Q: This site on a gammaproteobacterial acylphosphatase mixes greasy leucines and alanines with charged side chains and backbone that needs hydrogen-bond partners. How can an antibody Fv cover the former without stranding the latter?

The target sequence: MTSLCLKGRVRGKVQGVGFRQSTVTRARRLDLAGWVRNCEDGSVEVLIAGDPSAIAAMQQWLRSGPAGARVDELDLAPCEDQPGKGFVRR

The starting Fv: VH: EVQLQQSGAELVKPGSSVKISCKTSGDTFTSRNFNWVKQSHGKSLEWIGNIRTDFDQIRYNQKFKGKATLTVDKSSSTAYIQLNSLTSEDSAVYYCARLSSTILGIITFAFAYWGQGTTLTVSS VL: DIVMTQSPASLSASVGDTVTITCRASEFISPYLTWYQQKQGGSPQLLVYAASNLADAVPSRFSGSGSGTQFSLKINRLQPEDFGTYYCQHGLFTPEAFGGGTKLEIK

Predicted structure:
């Protein structure tokens, strides 16, 4: 299976609501590699890599996020980076 | 609705350069994501590249590196493709295209909006 | 690079027919397969996204299906306005790629 890499931003009420940890949990369940971090502008940056169908499922989850989050915008673009195995919080 | 208006047809000599414009209207510019596609006479579509000013990212098809240069003028909401060192093989219709600007589901990378096309003819 | 192979390259059909066009990707791209329609003299127009979802205002006689590397576009009860060229596409990997097209002509 070809590994797809997407990188980008989640905007809205997405910090201080457990977004990063929930992202790690979901991504690991989907066997995705990558990372998630909080940004200075209040957004969350994410890199997700894996099977295209797992990426599609992850995108669907990111549109909602955990309870308490409000996702106003999800914006992802193809990336050349290939992370190692596993998904981490940064 | 989002609309993409391209500059008019060009007839040019070999060895010259041309710059084709694509002006977008009909939405707010939360993302400046423009794709360029070449259609050789009556045939296949070739992706030239993509420019995203929100991520400072430009991606090129390797075939078009050195041939095409993509830019955006944010103040006029206009994307440009410059084609250099033109030959008869560059004669084609050139399209600009955009992803949906309102993503309410997953990002599918489908081109929801297309310009009308710009015919480029390179002849001696 | 991911190669998109469409078949057939051309197809003659009558109004009222049902036709099927196929697209094969050299790598797994599911669900990220898009179909476009280009009528004579016009620009490509989005028809199907994510393999099976119809774009707005597209008639329900169109349907997309498939997964993994193999995808199909089916047109039921072909209408005069359906003649033109159909392209599959992926936009995931660099370079993005289109299939070679299927020209659908009136018989």
């Amino acid at each position: 299976m070809t590994s797809l890499c997407l990188k980008g931003r989640v905007r809205g009420k997405v910090q201080g609501v457990g977004f990063r940890q929930s992202t790690v949990t979901r991504a690991r369940r989907l066997d995705l590699a990558g990372w998630v971090r909080n940004c200075e502008d209040g957004s969350v940056e994410v890199l997700i890599a894996g099977d295209p169908s797992a990426i599609a499922a992850m995108q669907q989850w990111l549109r909602s996020g955990p309870a308490g989050a409000r996702v106003d915008e999800l914006d992802l673009a193809p990336c050349e980076d290939q992370p190692g195995k596993g998904f981490v919080r940064r | 609705e989002v609309q993409l208006q391209q500059s008019g047809a060009e007839l040019v000599k070999p060895g010259s350069s041309v710059k084709i414009s694509c002006k977008t209207s009909g939405d707010t510019f939360t993302s400046r994501n423009f794709n360029w596609v070449k259609q050789s006479h009556g045939k296949s579509l070739e992706w030239i590249g993509n420019i995203r000013t929100d991520f400072d990212q430009i991606r090129y098809n390797q075939k078009f590196k050195g041939k095409a240069t993509l830019t955006v003028d944010k103040s006029s909401s206009t994307a440009y493709i410059q084609l250099n060192s033109l030959t008869s093989e560059d004669s084609a219709v050139y399209y600009c295209a955009r992803l949906s600007s309102t993503i309410l589901g997953i990002i599918t990378f489908a081109f929801a909006y297309w310009g009308q096309g710009t015919t480029l003819t390179v002849s001696s | 690079d991911i190669v998109m192979t469409q078949s057939p390259a051309s197809l003659s059909a009558s109004v009222g027919d049902t036709v099927t066009i196929t697209c094969r990707a050299s790598e797994f791209i599911s669900p990220y397969l898009t179909w476009y329609q280009q009528k004579q003299g016009g620009s490509p127009q989005l028809l199907v996204y994510a393999a099976s979802n119809l774009a707005d205002a597209v008639p329900s006689r169109f349907s997309g299906s498939g997964s993994g590397t193999q995808f199909s576009l089916k047109i039921n009860r072909l209408q005069p306005e359906d003649f033109g060229t159909y392209y599959c596409q992926h936009g995931l990997f660099t370079p993005e790629a289109f299939g070679g097209g299927t020209k659908l002509e009136i018989k």

A: Substitutions probe that, with each variant compared against the template, the best design so far. Structures and outcomes are all computed, with no assay behind them. Numbering runs sequentially along the heavy chain (HC), light chain (LC) and target.

Q: HC Leu104 in CDR-H3 grazes target Arg63, and LC Ile29 in CDR-L1 grazes target Pro52. Is HC Leu104Pro with LC Ile29Thr a gain or a loss?

A: A predicted loss, with no reliable pose. Either substitution might distort its loop.

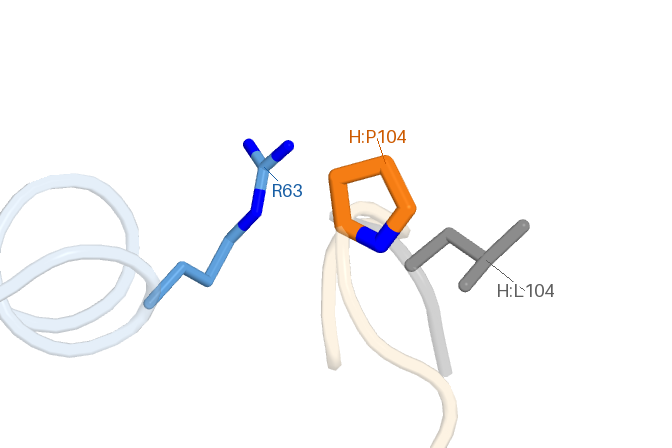
HC Leu104Pro beside target Arg63, with the old side chain gray, the new one orange and target residues blue. Here and below, any dashes link polar atoms that lie close in one sampled model; a bond that most other predictions lack is treated as absent in the text.

Q: HC Arg59 in CDR-H2 rests against target Pro78. Imagine HC Arg59Ile with LC Ile29Arg. How does affinity compare?

A: Far lower, by prediction, and placement is uncertain. LC Ile29 may support its loop and tolerate polar replacements poorly, but neither variant isolates it.

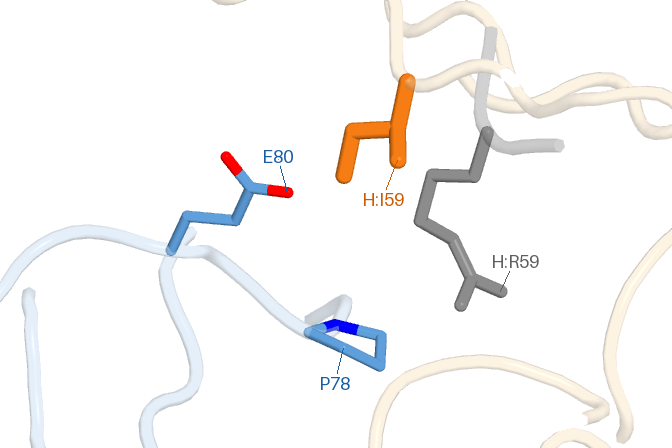
HC Arg59Ile near target Pro78 and Glu80.

Q: LC Thr94 in CDR-L3 has no consistent target contact. Does LC Thr94Phe bind more weakly or more strongly?

A: Much more weakly, the prediction suggests. No convincing pose emerges; perhaps the ring is too bulky near target Glu80.

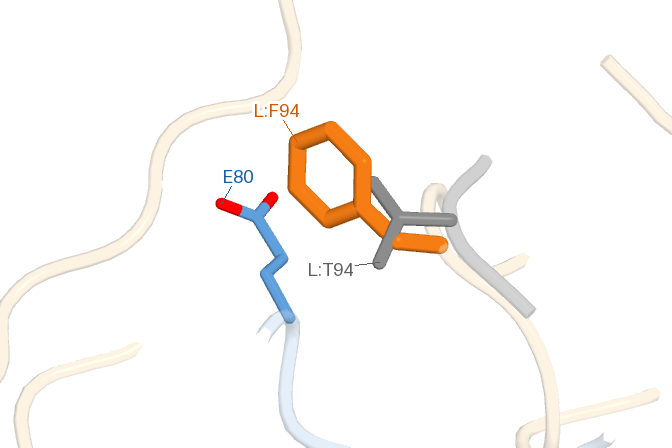
LC Thr94Phe near target Glu80.

Q: LC Ser30 in CDR-L1 brushes target Pro52 and Ser53. Should LC Ser30Tyr go into affinity maturation?

A: Yes, it is predicted to boost binding and joins the template. Tyrosine only brushes the same residues, and HC Gln57 loses its hydrogen bond to target Pro78's backbone, so the contacts leave the gain unexplained.

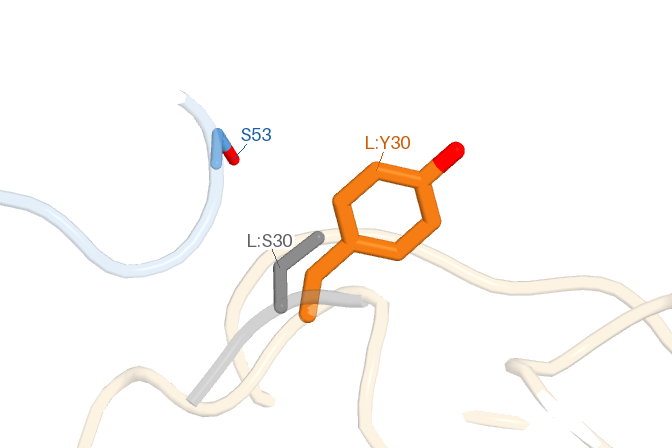
LC Ser30Tyr beside target Ser53.

Q: HC Asp54 in CDR-H2 sits near the like-charged target Asp75, and HC Ser101 in CDR-H3 skims target Leu74. Is HC Asp54Tyr with HC Ser101Thr a step backward?

A: Yes, predicted binding worsens sharply, with no trustworthy pose. Added bulk at either position may outweigh any relief from repulsion.

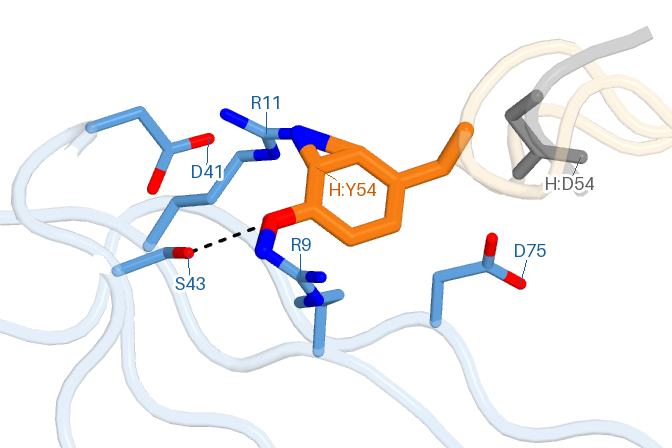
HC Asp54Tyr with target Arg9, Arg11, Asp41, Ser43 and Asp75.

Q: HC Arg52 in CDR-H2 salt-bridges to target Asp75, hydrogen-bonds to target Leu76's backbone and lies against target Ala77. Assume HC Arg52Lys. Does binding drop?

A: It is predicted to drop steeply, leaving the pose uncertain. Lysine keeps the charge, so arginine's flat group, which donates several hydrogen bonds, probably matters.

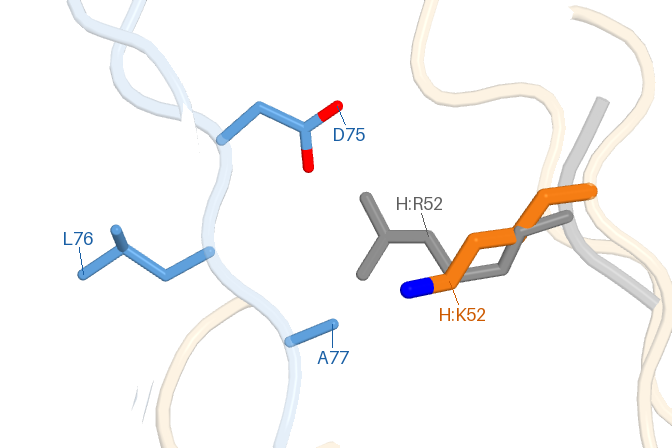
HC Arg52Lys laid onto the earlier design's pose, with target Asp75, Leu76 and Ala77.

Q: HC Gln57 in CDR-H2 now grazes target Ala77 and Pro78, while HC Ile103 in CDR-H3 lacks a steady contact. Is HC Gln57Glu with HC Ile103Val a gain or a loss?

A: A computed loss. The pose shifts, and glutamate bridges to target Lys7 but approaches the negative target Asp81. Valine finds no stable partner. Neither substitution can be singled out.

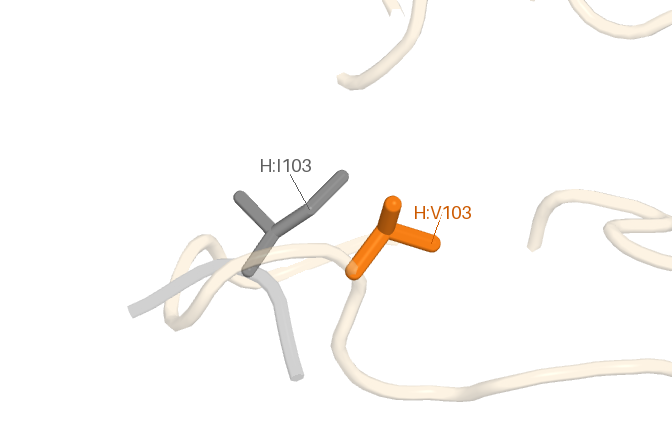
HC Ile103Val, with no target residue close enough to draw.

Q: HC Ile107 in CDR-H3 lies against target Leu74, Asp75 and Leu76, its backbone hydrogen-bonded to target Gln59. How does affinity compare with only HC Ile107Leu?

A: Predicted affinity is comparable, so the template stays. Leucine leans on target Gln59 instead. Elsewhere, HC Gln57 regains its hydrogen bond and LC Tyr32 meets target Ile55, possibly offsetting the lost contacts.

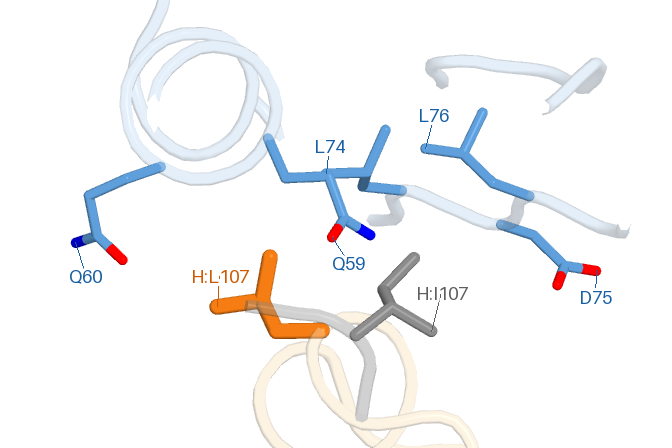
HC Ile107Leu with target Gln59, Gln60, Leu74, Asp75 and Leu76.

Q: HC Phe55 in CDR-H2 covers target Gly8 and Ala77, HC Phe109 in CDR-H3 covers target Leu6 and Pro78, and LC Phe93 in CDR-L3 covers target Thr2 and Leu4. Are HC Phe55Gln, HC Phe109Tyr and LC Phe93Val together weaker or stronger?

A: Far weaker in the prediction, without a dependable pose. Removing two rings and adding a hydroxyl to another plausibly spoils nonpolar packing, though individual effects are unknown.

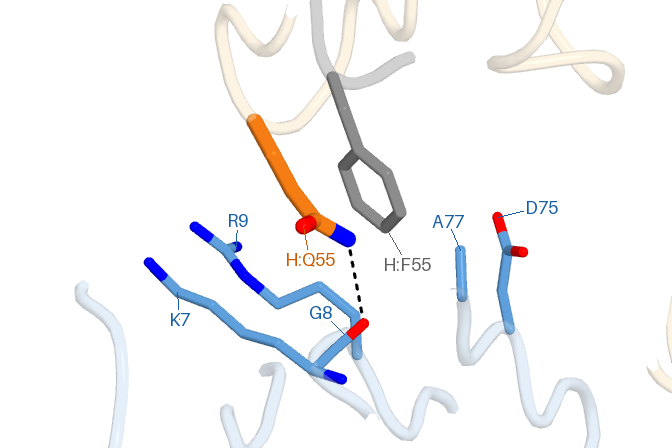
HC Phe55Gln with target Lys7, Gly8, Arg9, Asp75 and Ala77.

Q: LC Leu92 in CDR-L3 touches target Leu4. Should LC Leu92Ile enter maturation together with HC Phe55Tyr, at the ring over target Gly8 and Ala77?

A: Yes, modelled binding improves, and both are carried forward. Tyrosine contacts target Gly8, Arg9 and Glu45, hydrogen-bonding to that glutamate. Isoleucine keeps target Leu4, and LC Phe93 adds target Ser3. A hydroxyl suits the carboxylate, but the credit belongs to the pair.

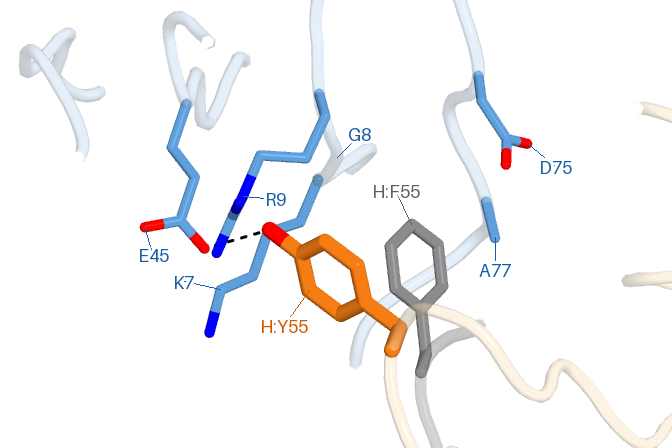
HC Phe55Tyr with target Lys7, Gly8, Arg9, Glu45, Asp75 and Ala77.

Q: LC Leu33 in CDR-L1 makes no lasting target contact. Is LC Leu33Phe a step backward?

A: Yes, computed binding worsens. Phenylalanine makes none either, while LC Tyr30 loses a backbone hydrogen bond to target Ser53 and LC Phe93 leaves target Ser3. The larger side chain may nudge both loops.

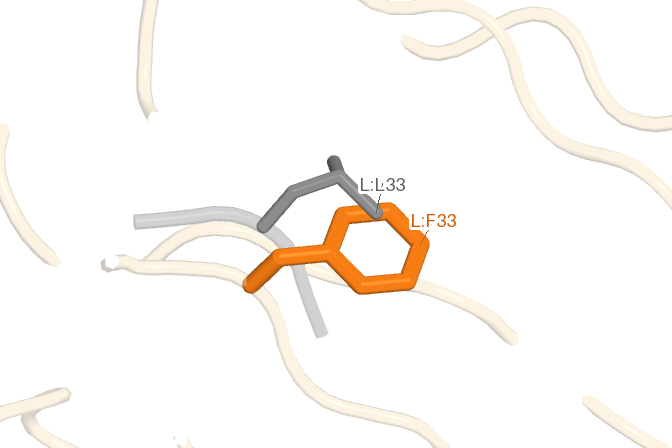
LC Leu33Phe, with no target residue within drawing range.

Q: HC Asn33 in CDR-H1 grazes target Asp75. In CDR-H3, HC Leu99 has no steady partner and HC Ile107 touches target Leu74. Assume HC Asn33Pro, Leu99Phe and Ile107Leu. Does binding drop?

A: No, it is predicted to rise, and the template takes all three. Proline and phenylalanine close around target Ala77, while leucine meets target Gln59 and Arg63. HC Arg52 exchanges its salt bridge for a hydrogen bond to target Lys7's backbone, and two like-charge encounters disappear. Since Ile107Leu alone was neutral earlier, burying the alanine is a plausible explanation.

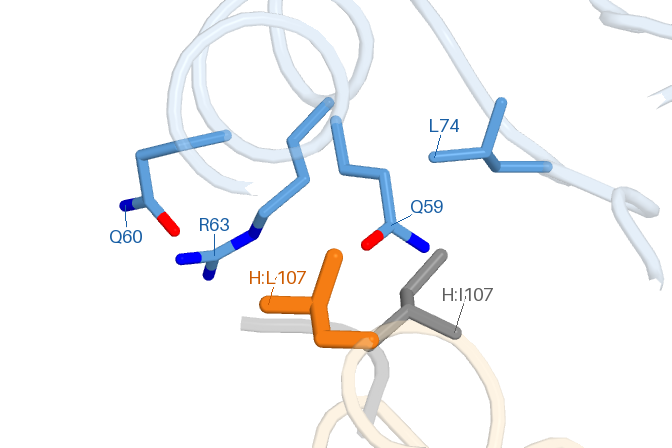
HC Ile107Leu with target Gln59, Gln60, Arg63 and Leu74.

Q: HC Arg52 now hydrogen-bonds to the backbones of target Lys7 and Asp75 and touches target Ala77. Is HC Arg52Trp a gain or a loss?

A: A predicted loss. Tryptophan lies against target Leu76 and Ala77 without those bonds. Despite new polar contacts to target Asp75, HC Pro33 leaves target Ala77 and HC Tyr55 loses its bond to target Glu45. Like lysine, tryptophan seems unable to reproduce arginine's bonding geometry.

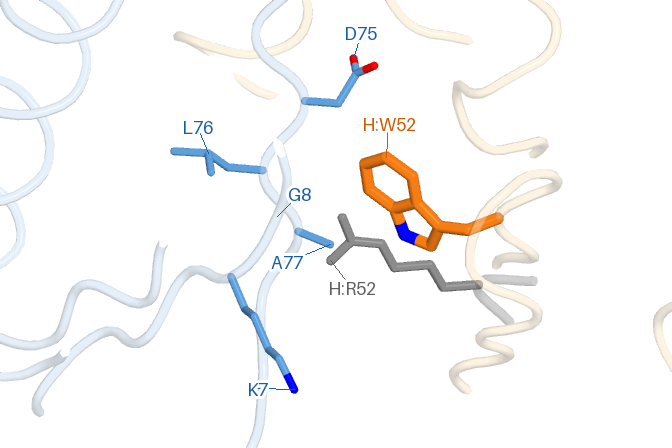
HC Arg52Trp with target Lys7, Gly8, Asp75, Leu76 and Ala77.

Q: HC Gln57 hydrogen-bonds to target Pro78's backbone and touches target Cys79; HC Ile103 meets target Arg63. Imagine HC Gln57Glu with HC Ile103Leu. How does affinity compare?

A: Predicted affinity is higher, so both enter the template. Glutamate again bridges to target Lys7 near target Asp81, and leucine holds no steady contact. HC Ser31 gains a hydrogen bond to target Asp75, and HC Ile106 repacks onto target Ala56 and Gln59. The same bridge accompanied a loss earlier, so the partner substitution or the changed template probably matters.

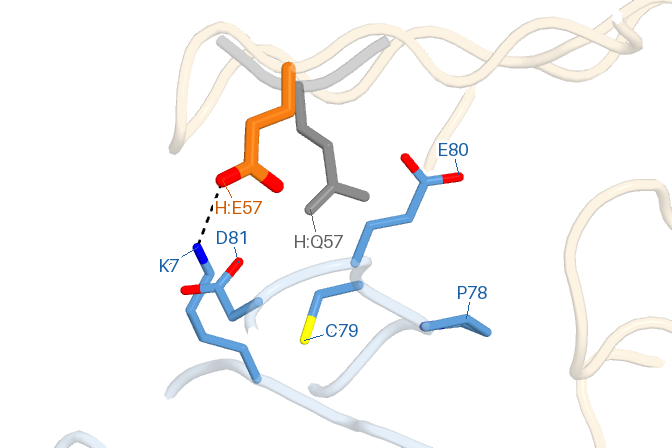
HC Gln57Glu with target Lys7, Pro78, Cys79, Glu80 and Asp81.

Q: HC Ser31 in CDR-H1 holds that bond to target Asp75, and LC Phe93 spans target Thr2, Ser3, Leu4 and Pro52. Is HC Ser31Tyr with LC Phe93Asn weaker or stronger?

A: Much weaker, as modelled. Tyrosine touches target Arg11 and Asp75 without the hydrogen bond, and asparagine has no steady contact. A new salt bridge from HC Arg59 to target Glu80 does not compensate. Losing the LC ring is a likely cost, though never examined alone.

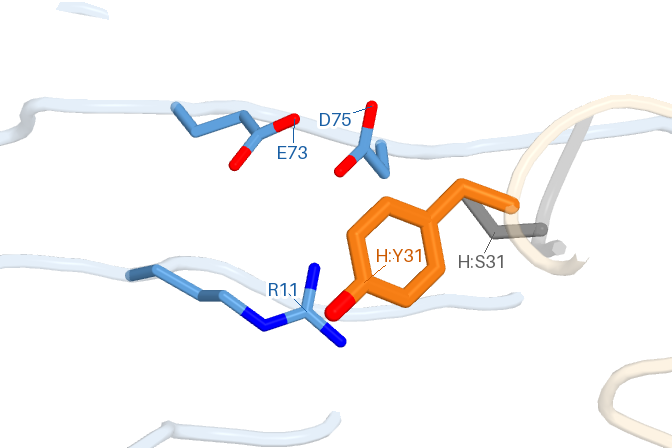
HC Ser31Tyr with target Arg11, Glu73 and Asp75.

Q: HC Leu107 contacts target Leu74 and Leu76, its backbone bonded to target Gln59; LC Ile92 contacts target Leu4 and Pro52. Should HC Leu107Ile with LC Ile92Val enter maturation?

A: Optional; predicted binding is essentially unchanged, and the template stays. Target Leu76 and Pro52 drop out of their contacts but the rest remain, suggesting both positions tolerate similar aliphatic side chains.

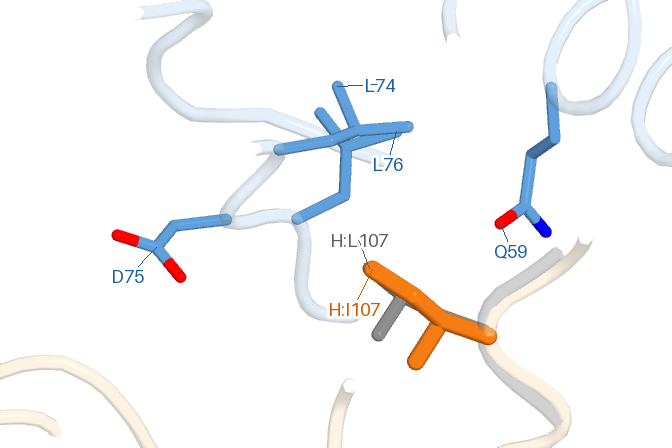
HC Leu107Ile with target Gln59, Leu74, Asp75 and Leu76.

Q: Which design comes out best?

A: The one carrying HC Asn33Pro, Phe55Tyr, Gln57Glu, Leu99Phe, Ile103Leu and Ile107Leu, plus LC Ser30Tyr and Leu92Ile. It is predicted to bind far better than the start, with a confidently modelled interface.

Its sequences: VH: EVQLQQSGAELVKPGSSVKISCKTSGDTFTSRPFNWVKQSHGKSLEWIGNIRTDYDEIRYNQKFKGKATLTVDKSSSTAYIQLNSLTSEDSAVYYCARFSSTLLGILTFAFAYWGQGTTLTVSS VL: DIVMTQSPASLSASVGDTVTITCRASEFIYPYLTWYQQKQGGSPQLLVYAASNLADAVPSRFSGSGSGTQFSLKINRLQPEDFGTYYCQHGIFTPEAFGGGTKLEIK

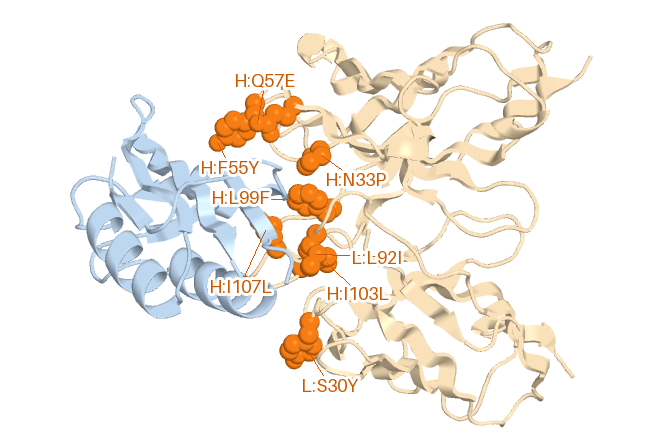
The whole final complex, with target pale blue, binder pale orange and side chains differing from the start as orange spheres.

Q: What does this target want from a binder?

A: The predictions favor nonpolar cover from HC Pro33, Phe99 and Phe109 around target Ala77, and from LC Tyr32, Ile92 and Phe93 over target Leu4 and Pro52. Aliphatic HC Ile106 and Leu107 suit the surface by target Gln59 and Leu74, with isoleucine comparable at HC 107. LC Tyr30 helps for unclear reasons.

Among polar contacts, they favor HC Arg52 reaching the target backbone, HC Tyr55 bonding to target Glu45 and HC Ser31 to target Asp75. HC Glu57 pairs with target Lys7, though its value seems to depend on context.

They disfavor lysine or tryptophan at HC 52 and phenylalanine at LC 33 or 94. Less certainly, because these substitutions came in combinations, they argue against polar replacements for LC Ile29 and against removing the rings at HC 55 or LC 93.